User: An asparagine in a target loop meets two CDR3 side chains of this nanobody. What surrounds it, in this Helicobacter addiction module toxin of the RelE/StbE family?

Target: MKVQNQRVFLELKKLCQMTSLFKRMLKSLNPQDLSKLKIMIRTILSGKQLPRNYAKHPLKSQATYLDCHVRPDLVLIYRHDNSGLLLVDLGKHNKVFKK

Starting nanobody: QVQLQESGGGLVQAGGSLKLSCTASGLTSSIKQMGWFRQIARKKREFVASIIIDLGVANYLDSVKGRFIISRDDAKNTLYLQMNSLKPEDTAVYYCAAAKVVRPGGPFVPYDYWGQGTQVTVSS

A model of the two together, with the target as the first chain:
């Protein structure tokens, strides 16, 4: 894992939980997308409204899973409830929503 | 395994100020969010203010915005609530609360640990 991605991983570990899938996607994220992801996670945790060009959609039959676009073709799948924040998946629209 | 102890309550005249403290002990490294709630007589307990420990982000009940300031001293594991321009309707028992995870916002979000409460009485 690149030094910058490892630093972000350690920061996120303090704030939330991550799946193995998300951790794998984080390892290969370029610096620009990594920076955008950090801002998105901070926004989610702060309880502020996401920008209007980001959408929250329930996935499958489990309405607690949400998505947002870190950028137009980079999607974060997450869950934020009484158990805290869980980062589930990260990737291109077609791959994330195939499931 | 986290204990919370409030202090600083008391009687104050309207327009006055009071600073509440809440000292945390035990497994305090597990705390990710802290907050203040109040119980006004004959009403439901209501959210007053919260802070996310690692981000320093604070949220406030609309009616206390600009008058109350939440803060924390990490070295002392102590949460504060500076209450200014107090009104008789601020009279309540004030509770400190702590959570092991950051939960989505809302006026009544479950917290894991609670203090015993401290009385604040604002006279006209």
């Amino acid at each position: 894992m690149k030094v910058q991605n490892q630093r972000v991983f350690l920061e996120l570990k303090k704030l939330c939980q991550m799946t193995s899938l998300f951790k794998r996607m984080l390892k290969s994220l370029n610096p620009q997308d990594l920076s955008k992801l950090k801002i998105m996670i901070r926004t989610i945790l702060s309880g502020k409204q996401l920008p209007r060009n980001y959408a929250k959609h329930p996935l499958k039959s489990q309405a607690t899973y949400l998505d947002c676009h870190v950028r137009p073709d980079l999607v974060l799948i997450y869950r934020h409830d009484n158990s805290g924040l869980l980062l589930v998946d990260l990737g291109k629209h077609n791959k994330v929503f195939k499931k | 395994q986290v204990q919370l102890q409030e202090s600083g309550g008391g009687l104050v005249q309207a327009g006055g100020s009071l600073k509440l403290s809440c000292t945390a002990s035990g497994l305090t490294s597990s705390i990710k969010q802290m907050g203040w709630f109040r119980q006004i007589a004959r009403k439901k307990r209501e959210f007053v203010a919260s802070i996310i420990i690692d981000l320093g982000v604070a949220n406030y009940l609309d009616s206390v915005k600009g008058r109350f300031i939440i803060s924390r001293d990490d070295a002392k594991n102590t949460l504060y609530l500076q209450m200014n321009s107090l009104k008789p309707e601020d009279t309540a028992v004030y509770y400190c609360a702590a959570a092991k995870v950051v939960r989505p916002g809302g006026p009544f979000v479950p917290y894991d640990y609670w203090g015993q409460g401290t009385q604040v009485t604002v006279s006209s």

Reply: That is the target's Asn82, in the stretch from His80 to Gly84. CDR1 and CDR2 face the target's helical residues Lys14, Leu15, Arg42, Leu45 and Ser46. Numbering is sequential along each chain. Every structure and binding verdict here is computed, not measured.

User: Does the nanobody gain or lose affinity with V57S, V101L and P110L?

Reply: It is predicted to lose affinity. Originally, Val57 rests on the target's Ser46, Val101 on Ser83 and Gly84, and Pro110 on Asn82. The mutant has no reliable pose, so its contacts are unknown.

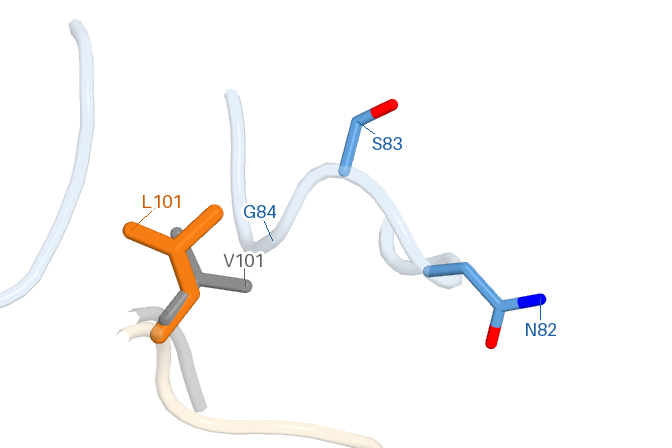
V101L near the target's Asn82, Ser83 and Gly84, with the old side chain gray, the new orange and target residues blue. Each close-up shows one of several predicted models, with close polar atoms joined by dashes; the text goes by what most predictions agree on, which may be fewer bonds.

User: Are V57D and V101N likely to make it stickier?

Reply: No, likely less sticky. Both valines turn polar, possibly sacrificing packing, but the pose is too uncertain to tell.

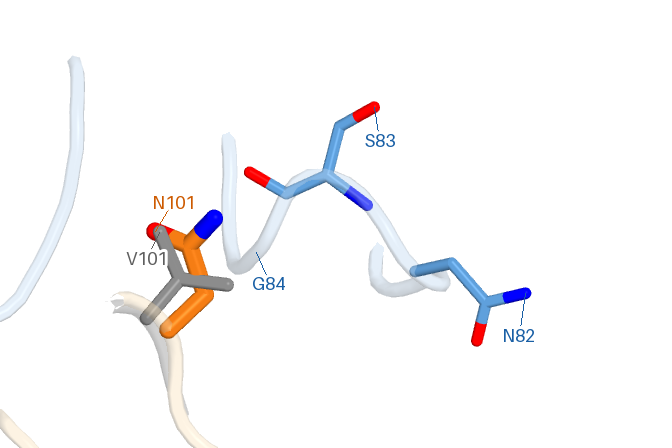
V101N overlaid on the earlier pose, near the target's Ser83 and Gly84.

User: Do D54F and V101Q strengthen its hold?

Reply: No, predicted binding weakens. Asp54 only grazes the target's Lys14 and Leu15, and no dependable model shows whether phenylalanine reaches further or glutamine fits at 101.

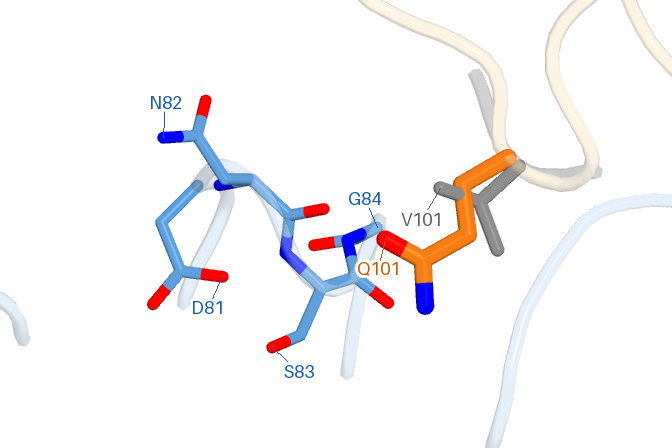
V101Q overlaid on the earlier pose, near target residues Asp81 to Gly84.

User: How does affinity respond to I52L, L55A and V57T?

Reply: Computed affinity falls, with no settled pose. Ile52 and Leu55 both lean on the target's Leu45, and Leu55 also on Leu15 and Arg42. Alanine may leave that largely hydrophobic patch uncovered.

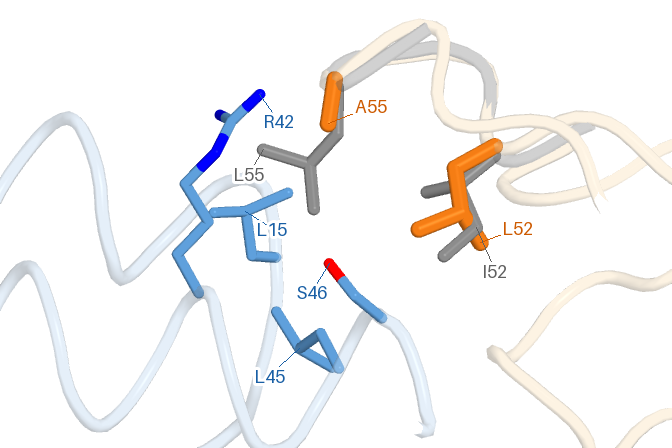
L55A and I52L overlaid on the earlier pose, near the target's Leu15, Arg42 and Leu45.

User: Is it stickier with D54E, L55D and N59I?

Reply: Probably less sticky, and the mutant cannot be placed with confidence. Asp54 and Asn59 make only glancing contacts, so my suspicion falls on replacing Leu55 with a charge beside the target's leucines.

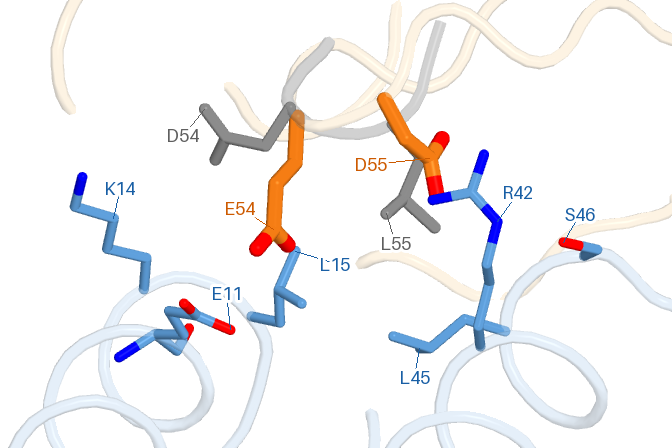
L55D and D54E overlaid on the earlier pose, near the target's Lys14, Leu15 and Leu45.

User: Do V57F and R103W tighten binding?

Reply: No, it is modelled as weaker. Arg103 lies against the target's Asn82 and hydrogen-bonds to its backbone. Tryptophan might disturb that, though no trustworthy pose shows it.

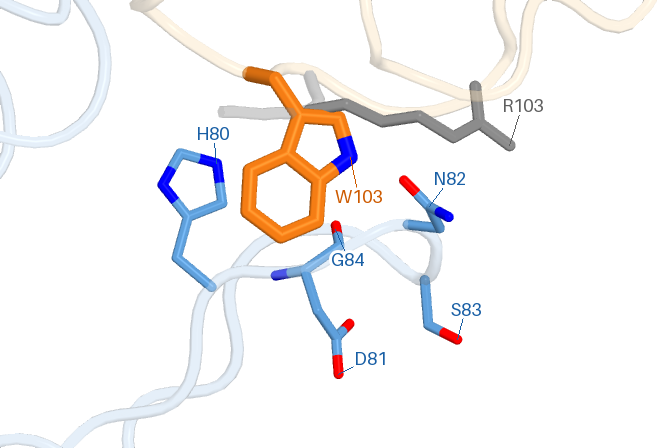
R103W overlaid on the earlier pose, near target residues His80 to Gly84.

User: Do V57I and R103Y raise or lower affinity?

Reply: They lower predicted affinity, and the pose is unresolved. Isoleucine is a modest step from valine, so a ring replacing the flexible, charged Arg103 seems the likelier cause.

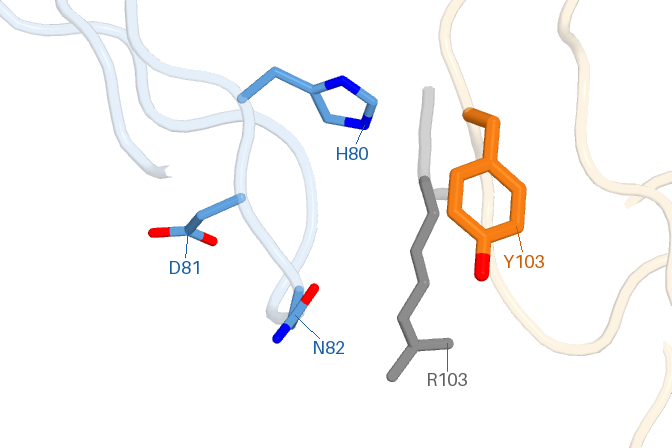
R103Y near the target's His80, Asp81 and Asn82.

User: Would N59I and R103G make it stickier?

Reply: No, expect it to be less sticky. There is no convincing pose, but glycine has no side chain to lay against the target's Asn82.

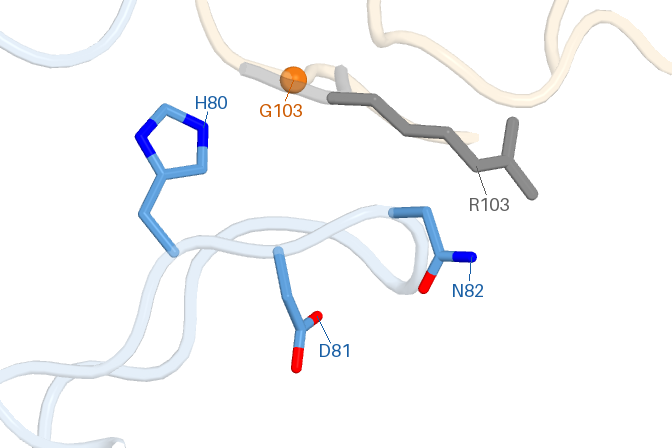
R103G near the target's His80, Asp81 and Asn82.

User: Do L55G and P110H strengthen the grip?

Reply: No, the predicted grip weakens, with placement uncertain. The edits remove Leu55's packing surface and Pro110's rigid ring, and either could loosen its loop.

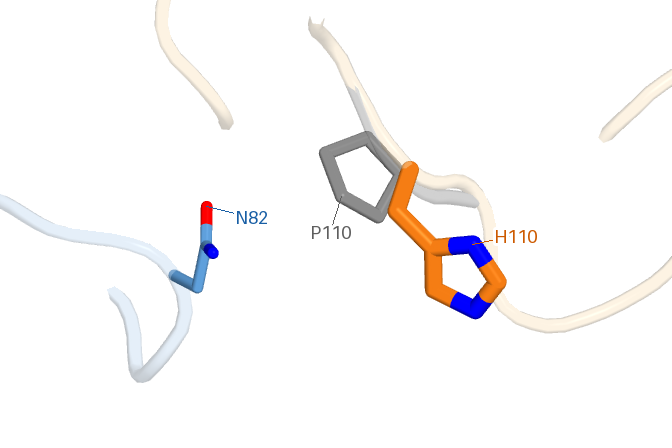
P110H overlaid on the earlier pose, near the target's Asn82.

User: What happens to affinity with D54I, V101R and P110D?

Reply: It drops in the prediction. Two charges replace nonpolar residues facing the target's Asn82 loop, but without a credible pose the cause stays open. The starting nanobody remains the best design so far.

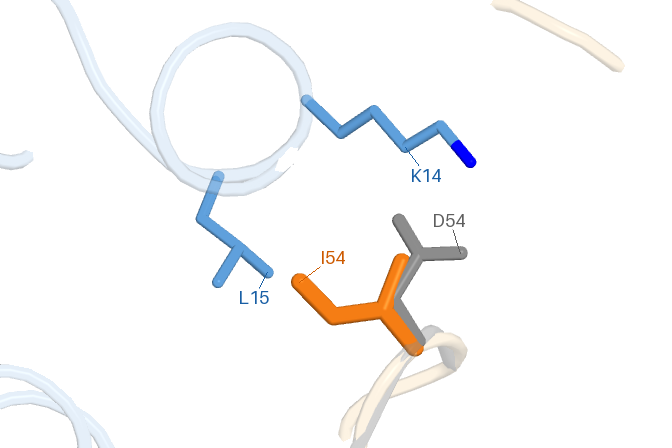
D54I overlaid on the earlier pose, near the target's Lys14 and Leu15.

User: Are V101N and R103K likely to make it stickier?

Reply: Yes, likely far stickier. Asn101 keeps valine's packing on the target's Ser83 and Gly84 and adds hydrogen bonds to their backbone, which a small amide is well suited to make. Lys103 keeps arginine's contacts with Asn82, while Pro110 slips back. V101N also appeared in a weaker mutant, so credit belongs to the pair. Both carry forward into the best design so far.

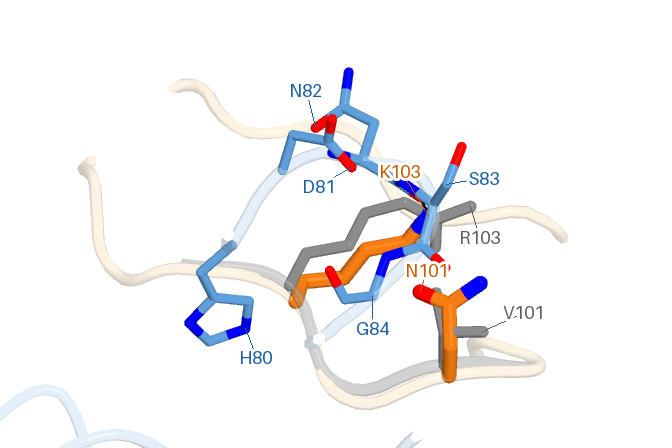
V101N and R103K near target residues His80 to Gly84.

User: On that design, do K32P and V57D strengthen binding?

Reply: No, computed binding is far weaker, with no reliable pose. The binder's Lys32 hydrogen-bonds to the backbone of the target's Lys14. Proline cannot donate that bond and may distort CDR1.

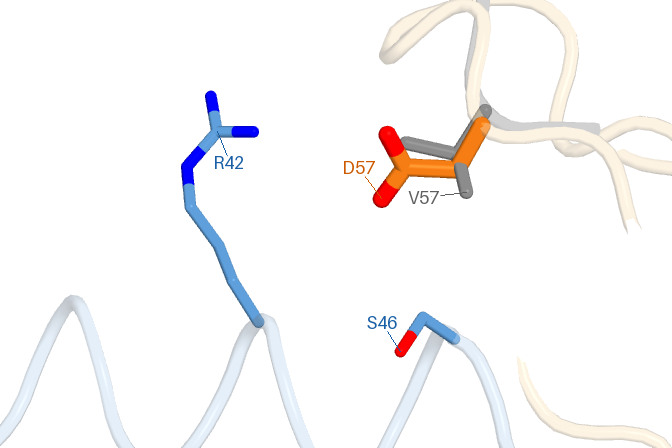
V57D overlaid on the earlier pose, near the target's Arg42 and Ser46.

User: Does it gain or lose affinity with V57D and V109I?

Reply: It loses much of its predicted affinity and has no clear placement. Val57 sits against the target's Ser46 and Val109 merely brushes Asn82, which does little to explain so large a drop.

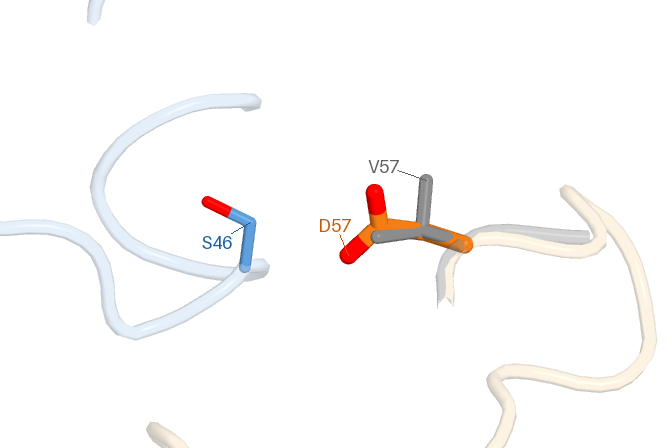
V57D overlaid on the earlier pose, near the target's Ser46.

User: Is it stickier with G56N and K103R?

Reply: No, likely far less sticky, with the pose in doubt. Gly56 has no lasting target contact but may allow CDR2 a tight turn. Alternatively, lysine may suit position 103 better than arginine, despite their matching contacts earlier.

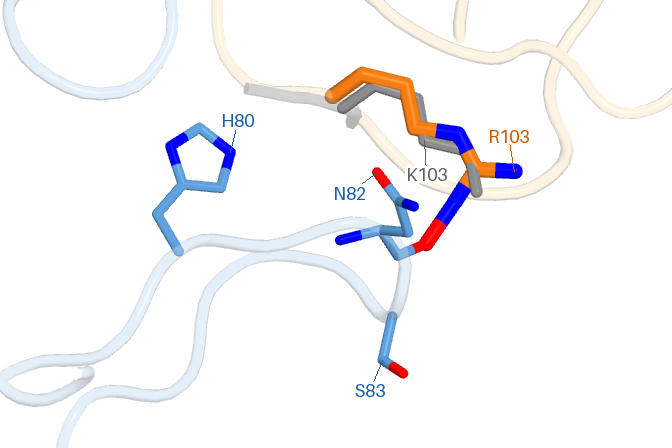
K103R near the target's His80, Asn82 and Ser83.

User: Do D54Y, V57D and P110I strengthen its hold?

Reply: Yes, predicted binding strengthens. Tyr54 lies against the target's Lys14 and Leu15, which aspartate only skimmed. Asp57 keeps the contact with Ser46, hydrogen-bonds to it and forms a salt bridge with Arg42. Ile110's backbone hydrogen-bonds to Asn82. The binder's Leu55 also settles against Arg42, and its Asn59 gains a hydrogen bond to the target's Lys48.

Every earlier mutant with V57D fared worse, so it may depend on its partners, perhaps because removing Asp54 avoids two nearby negative charges. All three edits join the best design so far.

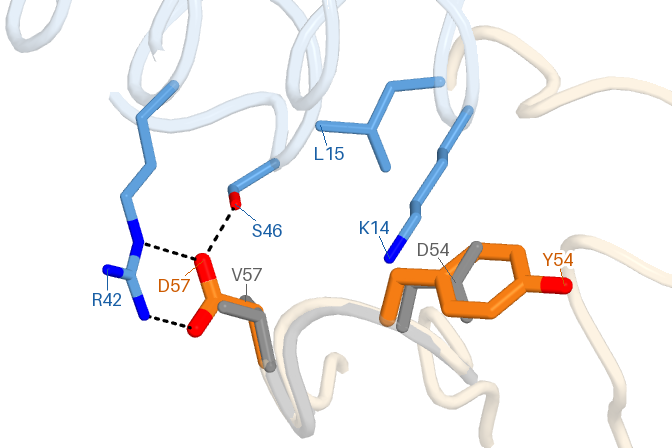
V57D and D54Y near the target's Lys14, Leu15, Arg42 and Ser46.

User: And from there, do Y54F, N101L and I110Q gain or lose affinity?

Reply: The modelled loss is large. Phe54 keeps the target's Leu15 but loses Lys14. Leu101 still rests on Ser83 and Gly84, without the hydrogen bond to Ser83. Gln110 retains the backbone bond to Asn82. The missing hydroxyl and amide are plausible causes, though neither is tested alone.

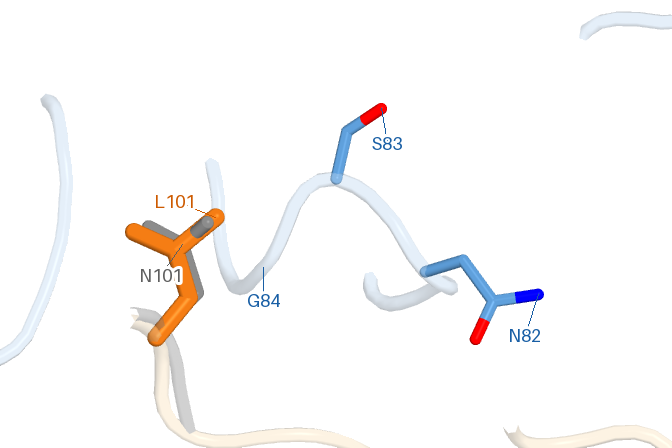
N101L near the target's Asn82, Ser83 and Gly84.

User: Which design comes out best overall?

Reply: The one carrying D54Y, V57D, V101N, R103K and P110I. It is predicted to bind far better than the start, with moderate confidence in its interface.

Final sequence: QVQLQESGGGLVQAGGSLKLSCTASGLTSSIKQMGWFRQIARKKREFVASIIIYLGDANYLDSVKGRFIISRDDAKNTLYLQMNSLKPEDTAVYYCAAAKNVKPGGPFVIYDYWGQGTQVTVSS

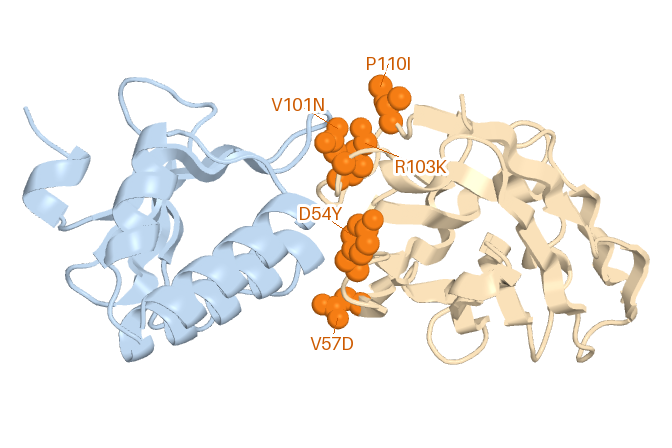
The final complex, with the target pale blue, the binder pale orange and side chains differing from the start as orange spheres.

User: So what does this target want from a binder?

Reply: On the target's helices, the predictions favor hydrophobic Ile52 and Leu55 over Leu45 and Leu15, with Tyr54 and Lys32 against Lys14 and Leu15. Beside them, Asp57 pairs with Arg42 and Ser46 when accompanied by Tyr54 and Ile110, and Asn59 bonds to Ser46 and Lys48.

Along the target's His80 to Gly84, they favor hydrogen bonds to its backbone, from a small amide at binder position 101 and lysine at 103. The binder's own backbone at 102 and 110 bonds to His80 and Asn82, while Val102 covers Leu45 and Pro104 rests on His80 and Asp81.

They lean against shrinking or charging Leu55, aromatics or glycine at 103, longer side chains at 101, proline at 32 and asparagine at 56. Every mutant combines edits, so these preferences are inferred from combinations.